The target was the nascent polypeptide-associated complex protein from Ferroplasma.

Target sequence: MNPRDVRRMMNQMGIKSTEMPDVKEVILKGKDKDYIIENASVTMIEAQGQKTFQVLGTMKEKPKSASVEEFDDEDIKLVMSQCNVSREKAIEALRKADGEPAQAIIDLGN

Starting nanobody, numbered sequentially along the chain: EVQLVESGGGLVQPGGSLRLSCAASGGTSLLSPFGWFRQAPGKEREFVAAILEALGLTAYADSVKGRFTISADNSKNTAYLQMNSLKPEDTAVYYCAKVDLKLNVDWGQGTLVTVSS

Folding the sequences together gives this model.
């Protein structure tokens, strides 16, 4: 088999294919959630002034990480310790209390 | 591993037409072009046509432009080569190829086209 035939075919179509072995994961940032493709195998195809990527790997969905910046860490810890609840429950209570830890504590104590 | 099965070759008079088919099995890449090459006796293998249907891309050798048309049916993982206005110089063994994006190539066994003057 002649490697020149392959190169000729790709060149005649105007396609350049480039492996990207340094890319280990791909993150697709969506409006409501993120998608993470782990152990990614990525190939870039350049054609007609555009770049297209083939991504092979295991995809997982992940909620937006911006929730870490949503509330002060000290407020989260206060709710956790006063109510003996998980970090996730403390964040949920703060969200319902419009970021006020005192109100979140009251809500969890009913 | 991709397996390619070519068909449609035969004997035809100058000015005639033939349609070659290349059915692929075992391939998984959506961005893997099909290609046709040919080799006449005593000559080097030459490029004929290629298609990457997912991106709407085709290419033809100058010697066949306007006479040959490549198409694909992704639902059947099959490429076709419509050869019109055939000339004696088109006589060759025609090979289908499928190229993955790492430039690995799978070849068919070839189908003979003879254009008798």
């Amino acid at each position: 088999m002649n490697p020149r035939d392959v190169r000729r075919m790709m060149n005649q179509m105007g396609i350049k294919s480039t492996e990207m072995p340094d890319v280990k994961e791909v993150i697709l940032k969506g409006k409501d959630k993120d998608y993470i493709i782990e152990n990614a195998s990525v190939t870039m195809i350049e054609a007609q002034g555009q770049k297209t990527f083939q991504v092979l790997g295991t995809m997982k969905e992940k909620p937006k990480s911006a929730s870490v910046e949503e509330f002060d860490d000290e407020d989260i810890k206060l709710v956790m310790s006063q109510c003996n609840v998980s970090r996730e429950k403390a964040i949920e209570a703060l969200r319902k209390a419009d970021g006020e830890p005192a109100q979140a504590i009251i809500d969890l104590g009913n | 591993e991709v397996q390619l099965v070519e068909s449609g070759g035969g004997l035809v008079q100058p000015g005639g037409s033939l349609r070659l088919s290349c059915a692929a099995s075992g391939g998984t890449s959506l961005l893997s072009p099909f290609g046709w090459f040919r080799q006449a006796p005593g000559k080097e293998r030459e490029f004929v046509a290629a298609i990457l249907e997912a991106l709407g891309l085709t290419a033809y050798a100058d010697s066949v432009k306007g006479r040959f048309t490549i198409s694909a049916d992704n639902s059947k993982n099959t490429a076709y080569l419509q050869m019109n206005s055939l000339k004696p110089e088109d006589t060759a063994v025609y090979y289908c190829a499928k190229v993955d994006l790492k430039l690995n190539v799978d070849w068919g066994q070839g189908t003979l086209v003879t254009v008798s003057s």

Every structure and binding outcome here came from computation, and nothing was measured.

The first mutant was p.Pro33Ile + p.Leu101Met. In the binder's CDR1 loop, Pro33 lay against Met9 and Met13 of a target helix, while Leu101 in CDR3 met target strand residues Thr43, Ile45 and Gln54. After these mutations, the binder was predicted to hold on more tightly, and it became the incumbent. Ile33 also reached target Met10, perhaps filling the hydrophobic methionine patch better. Met101 kept target Ile45 and a backbone hydrogen bond to Ser17.

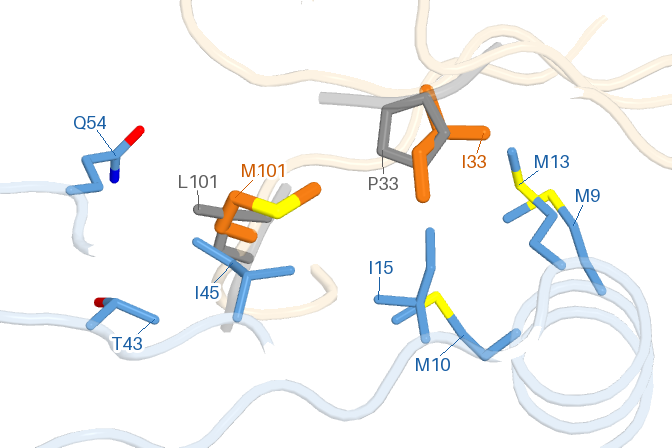
Mutations p.Pro33Ile + p.Leu101Met are shown with old side chains gray, new ones orange and target residues, including Met9, Met10 and Ile45, blue. These views use one predicted model apiece and draw its polar contacts as dashes; the text counts only contacts that most of the models share.

In p.Ala59Asp + p.Lys102Leu, the CDR2 alanine had contacted target Gln12 and Met13, and the lysine target Glu19. All told, this mutant was predicted to bind more weakly. Asp59 lost target Met13, while Leu102 stayed against Glu19. Placing a charge near methionine, or removing a positive one beside glutamate, may have been costly.

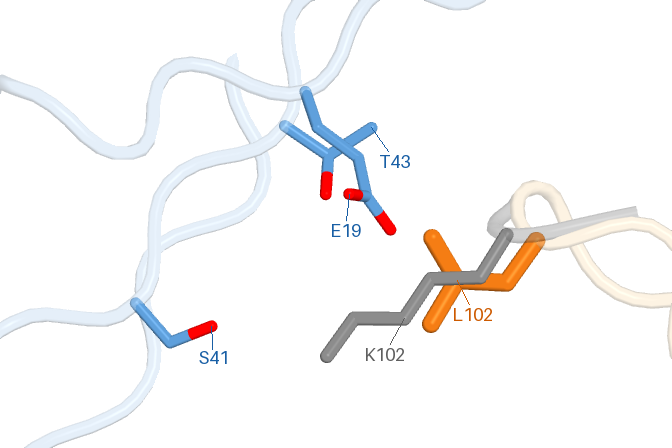
The p.Lys102Leu site is shown with target Glu19, Ser41 and Thr43.

Next came p.Ser29Glu + p.Leu57Ile + p.Lys102Arg + p.Val105Ala. Ser29 had no steady partner; on the target, Leu57 met Ile15 and Gln48, Lys102 met Glu19, and Val105 met Val6. Predicted binding improved, and all four were carried forward. Ile57 added target Met13, possibly extending the hydrophobic cover, and Arg102 remained beside target Glu19. Glu29 and Ala105 made only faint contacts.

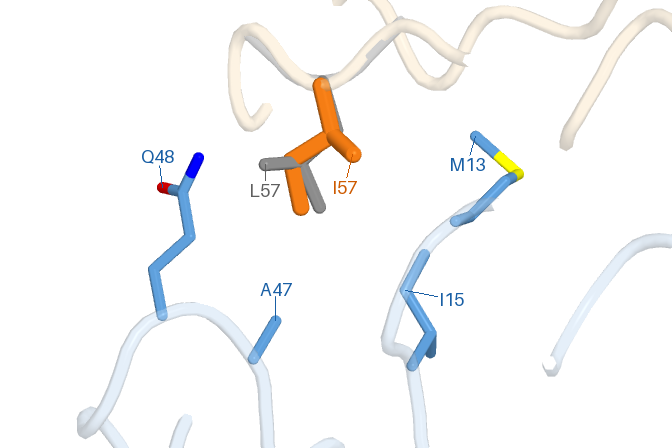
Target Met13, Ile15 and Gln48 appear with p.Leu57Ile.

The mutant p.Ile33Pro + p.Gly35Asn + p.Leu55Trp + p.Ile57Val altered both isoleucines on target Met13, a glycine grazing target Met9 and a leucine on target Thr52. With these in place, modelled engagement was far worse than the incumbent's. No reliable binding arrangement emerged, so contacts could not explain the loss.

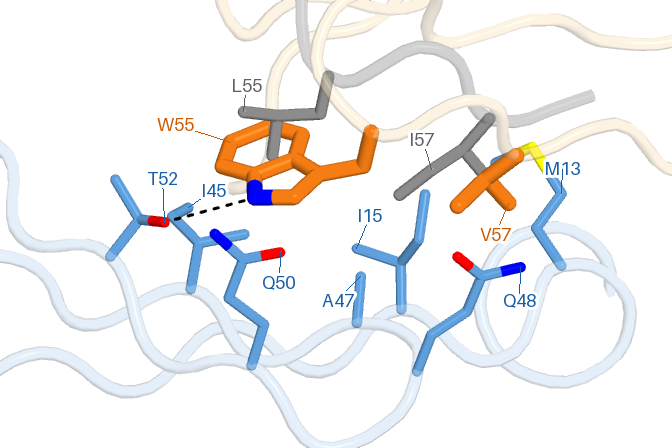
Mutations p.Leu55Trp + p.Ile57Val are drawn with target Met13, Ile15 and Thr52.

In p.Glu29Ser + p.Ile33Val + p.Thr58Ile + p.Val99Thr, Glu29 had brushed target Gln54 and Leu56, Ile33 had covered the methionine patch, Thr58 had lacked a partner, and Val99 had met target Val6 and Met9. Afterward, the binder was expected to hold on more loosely. Ser29 hydrogen-bonded to target Gln54 and Val33 kept the methionines, but Thr99 only skimmed the helix, whose nonpolar face probably suited a hydroxyl poorly.

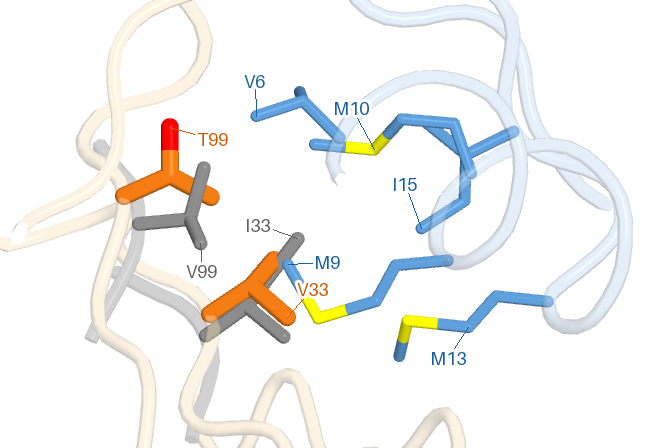
Target Val6, Met9, Met10 and Met13 accompany p.Ile33Val + p.Val99Thr.

The mutations p.Leu30Pro + p.Ser32Phe + p.Glu53Gln + p.Thr58Ile all replaced residues without lasting target contacts. Overall, the mutant was computed to bind more strongly and became the incumbent. Of the new residues, only Pro30 met the target, at Gln54 and Leu56, while binder Leu31 gained a backbone hydrogen bond to that glutamine. Proline may have steadied CDR1 against the strand, although its effect was not isolated.

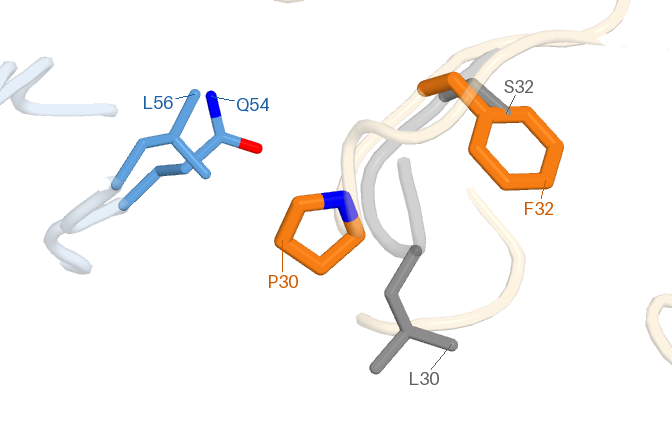
Mutations p.Leu30Pro + p.Ser32Phe appear with target Gln54 and Leu56.

The mutant p.Pro30Ile + p.Ile33Phe + p.Leu52Phe + p.Ile57Val changed that proline, the isoleucine on the methionine patch, and two CDR2 residues near target Met13 and Ile15. Predicted binding suffered greatly. Both phenylalanines reached target Ile15, but Ile30 had no steady contact and binder Leu31 lost its hydrogen bond, suggesting that added bulk could not make up for a loosened CDR1.

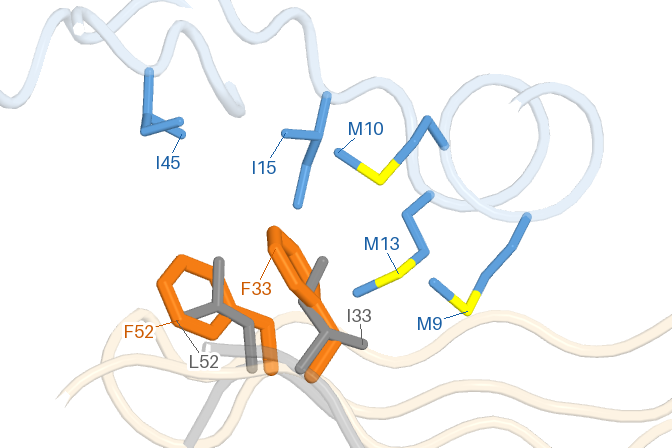
Target Met9, Met10, Met13 and Ile15 are drawn with p.Ile33Phe + p.Leu52Phe.

In p.Leu31Gln + p.Leu55Tyr + p.Met101Thr + p.Arg102Tyr, the old residues' target partners included Gln54, Thr52, Ile45 and Glu19, respectively. With these substitutions, the target was engaged far worse in the prediction. New hydrogen bonds formed to target Thr52, Gln54 and Ser41, but Gln31 lacked the backbone bond and CDR1 slipped off target Leu56. Polar groups must shed water to pair, so the new bonds may have repaid little.

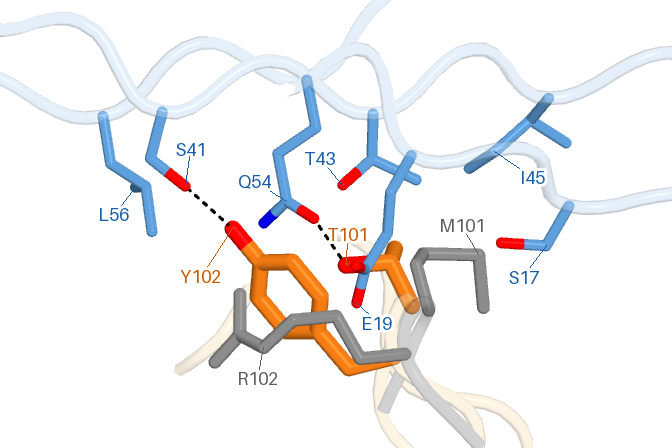
Mutations p.Met101Thr + p.Arg102Tyr are shown with target Glu19, Ser41, Ile45 and Gln54.

Before p.Glu29Pro + p.Gly35Ser + p.Ala59Gly + p.Asp106Thr, Glu29 hydrogen-bonded to target Gln54, Gly35 and Ala59 faced the target helix, and Asp106 had no regular partner. After the changes, the modelled grip was looser than the incumbent's. Ser35 met target Met9, but Pro29 disengaged and Gly59 scarcely reached target Gln12 and Met13. Losing the hydrogen bond or alanine's methyl group could have contributed.

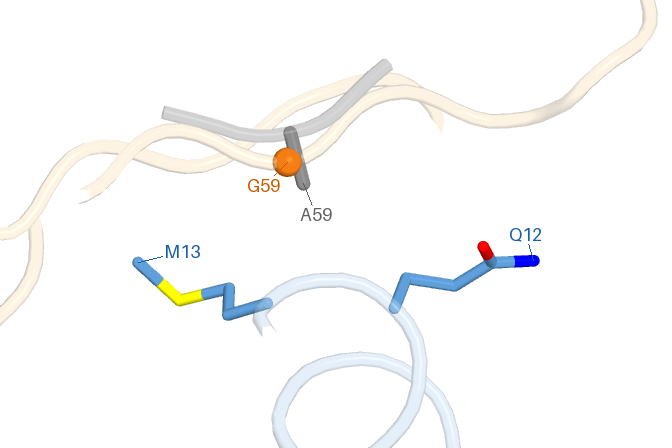
Target Gln12 and Met13 appear with p.Ala59Gly.

The mutant p.Leu31Phe + p.Ile33Asn + p.Leu52Phe + p.Arg102Asn replaced residues facing the target's Gln54, methionine patch, Ile15 and Glu19, respectively. All told, it was predicted to bind far more weakly. The binder shifted, Asn102 hydrogen-bonded to target Arg7 and Glu19, and Asn33 left the methionines, which probably offered its polar amide little.

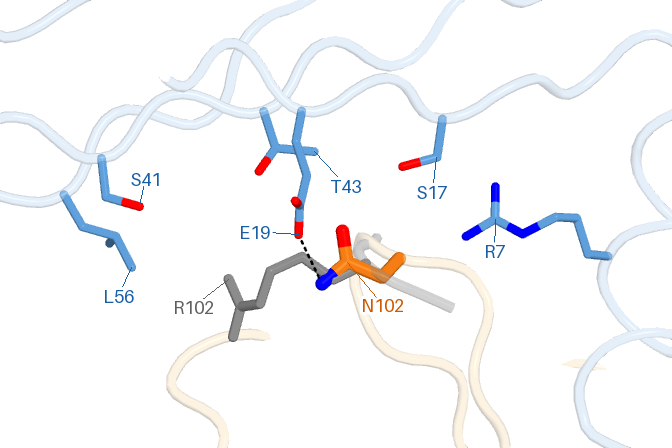
The p.Arg102Asn site is drawn with target Arg7, Ser17 and Glu19.

In p.Pro30Asn + p.Met101Val + p.Leu103Ile + p.Ala105Met, the proline and methionine had rested on the target strands, Leu103 on target Val6 and Met10, and Ala105 lightly on target Met1 and Val6. Here, computed binding suffered. Val101 kept its strand contacts and Met105 settled on target Val6, but Asn30 lost target Leu56 and Ile103 lost target Met10, plausibly leaving hydrophobic surface uncovered.

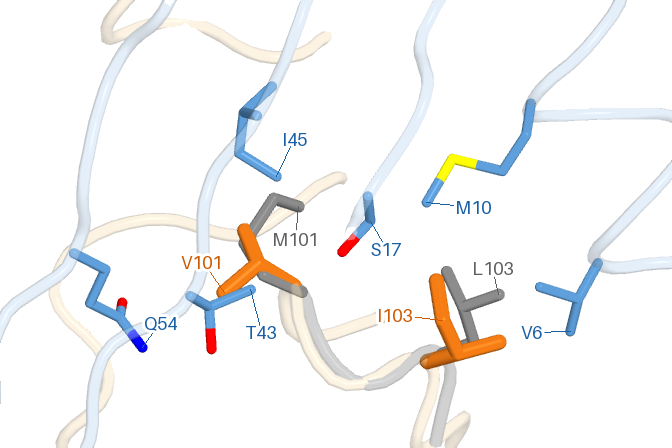
Target Val6, Met10, Thr43 and Ile45 accompany p.Met101Val + p.Leu103Ile.

The mutations p.Glu29Leu + p.Leu52Met + p.Met101Ile + p.Ala105Gly involved Glu29 and Met101, hydrogen-bonded to target Gln54 and Ser17, and two residues in marginal contact. With them in place, predicted engagement was worse than the incumbent's. Met52 gained firmer contact with target Ile15, but both hydrogen bonds disappeared, which may have loosened the loops on the strands.

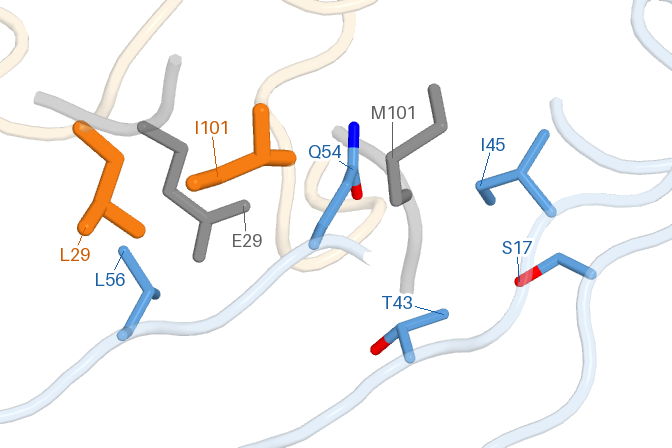
Mutations p.Glu29Leu + p.Met101Ile appear with target Ser17, Gln54 and Leu56.

In p.Gly35Pro + p.Leu52Val + p.Leu55Tyr + p.Leu103Ile, Gly35 and Leu52 had grazed the target helix, Leu55 had met target Thr52, and Leu103 target Val6 and Met10. After these mutations, the binder was expected to hold on far more loosely. Tyr55 spread over target Ile45 and Ala47 and hydrogen-bonded to target Thr52. However, Ile103 lost target Val6 and binder Leu31 left target Gln54, perhaps outweighing those gains.

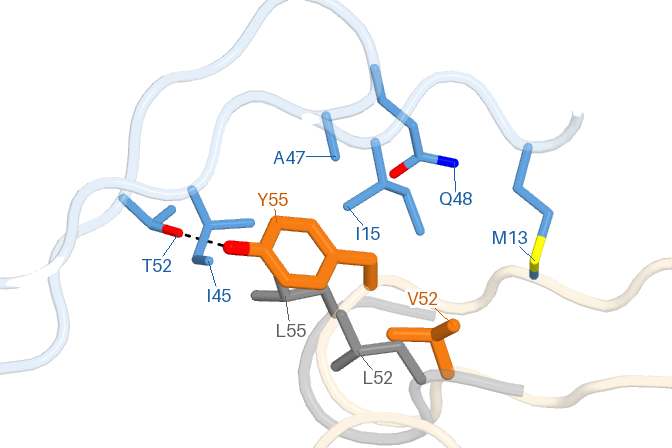
Target Met13, Ile45, Ala47 and Thr52 are shown with p.Leu52Val + p.Leu55Tyr.

The pair p.Ile51Arg + p.Leu103Phe replaced an isoleucine skimming target Met13 and the leucine on target Val6 and Met10. Altogether, the mutant was modelled as binding more weakly. Arg51 remained marginal and Phe103 added target Ser17, so local contacts offered little explanation. Binder Pro30's departure from the target strand may have mattered.

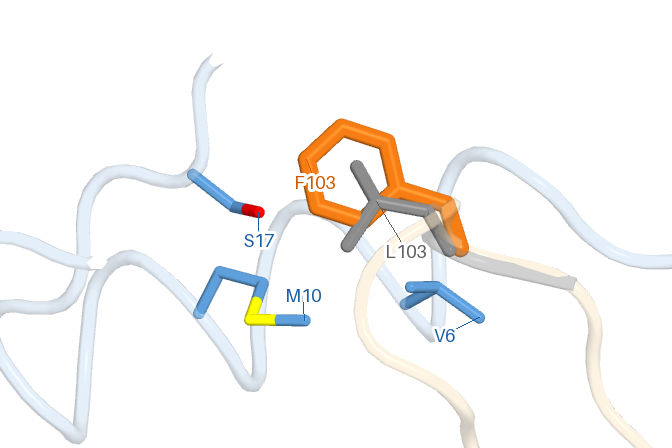
The p.Leu103Phe site appears with target Val6, Met10 and Ser17.

Before p.Pro30Leu + p.Phe32His + p.Ile33Pro + p.Leu52Phe, Pro30 lay on target Gln54 and Leu56, Phe32 had no partner, Ile33 covered the methionine patch and Leu52 brushed its edge. In this case, predicted binding suffered severely. Phe52 met target Ile15, but Leu30 disengaged, Pro33 missed target Met10 and binder Leu31 lost its hydrogen bond. Restoring the starting residues at 30 and 33 likely undid earlier gains.

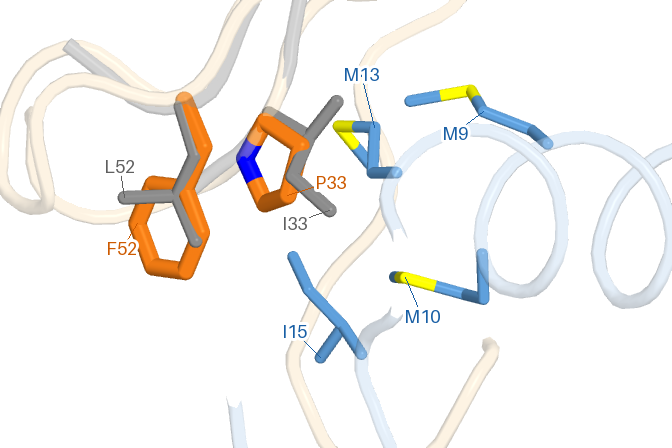
Mutations p.Ile33Pro + p.Leu52Phe are drawn with target Met9, Met10, Met13 and Ile15.

In p.Leu31Val + p.Ile57Leu, the leucine had held target Gln54, and the isoleucine target Met13 and Ile15. With this pair in place, computed engagement was far worse. Val31 had no lasting contact, neighboring Pro30 left the strand, and Leu57 traded target Met13 for Gln48. Both positions stayed hydrophobic, so side-chain branching probably mattered.

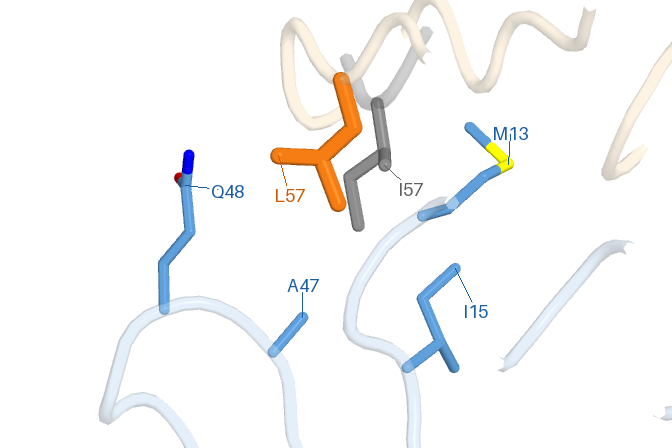
Target Met13, Ile15 and Gln48 accompany p.Ile57Leu.

The mutant p.Ile33Tyr + p.Leu55Pro + p.Ala59Gly + p.Met101Ile altered Ile33 and Ala59, which lay against the target helix, and Leu55 and Met101, which lay against its strands. Afterward, the binder was predicted to hold on far more loosely. It could not be placed on the target with confidence, leaving the cause unresolved.

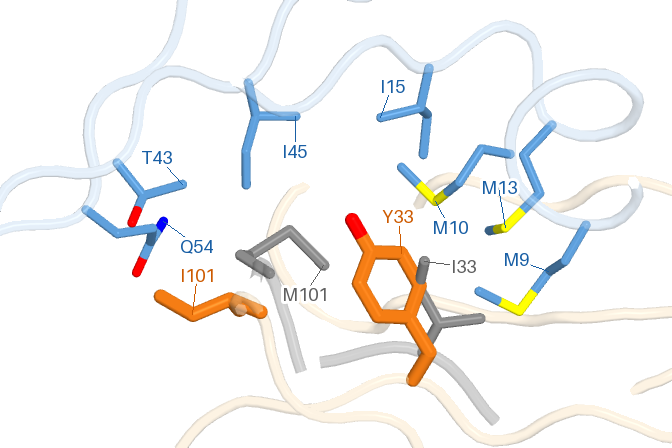
Mutations p.Ile33Tyr + p.Met101Ile appear with target Met9, Met13, Thr43 and Ile45.

The best design was therefore the sixth mutant, which also carried the mutations of the first and third. It was predicted to bind far better than the starting nanobody, through an interface modelled with moderate confidence.

Final sequence: EVQLVESGGGLVQPGGSLRLSCAASGGTEPLFIFGWFRQAPGKEREFVAAILQALGIIAYADSVKGRFTISADNSKNTAYLQMNSLKPEDTAVYYCAKVDMRLNADWGQGTLVTVSS

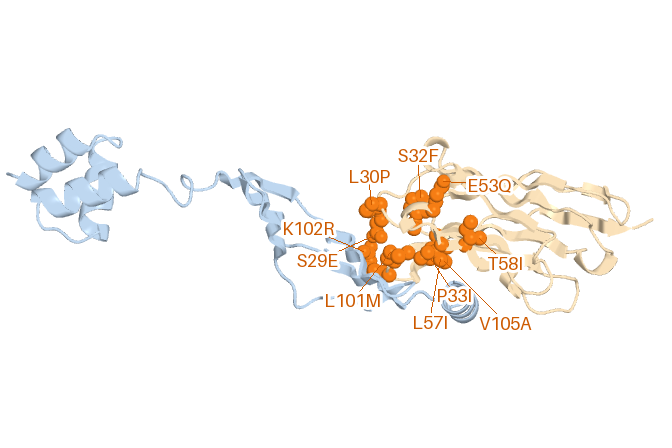
The whole final complex is shown with the target pale blue, the binder pale orange and side chains differing from the start as orange spheres.

Because mutations came in groups, individual preferences remained inferences. Over the target's methionine-rich helix, the predictions favored closely fitting aliphatic binder residues: Ile33, Ile57, Ala59, Val99 and Leu103, backed by framework Phe37, Phe47 and Trp107 and a salt bridge from Arg45 to target Asp5. Along the strands, they favored binder Glu29, Pro30 and Leu31 against target Gln54 and Leu56, Leu55 on target Thr52, Met101 with its backbone bond to target Ser17, and a positive residue at 102 beside target Glu19. They disfavored combinations that put proline, polar or aromatic residues at binder position 33, placed aromatics at 52 or 55, or pulled CDR1 off the strand, even when new contacts formed elsewhere.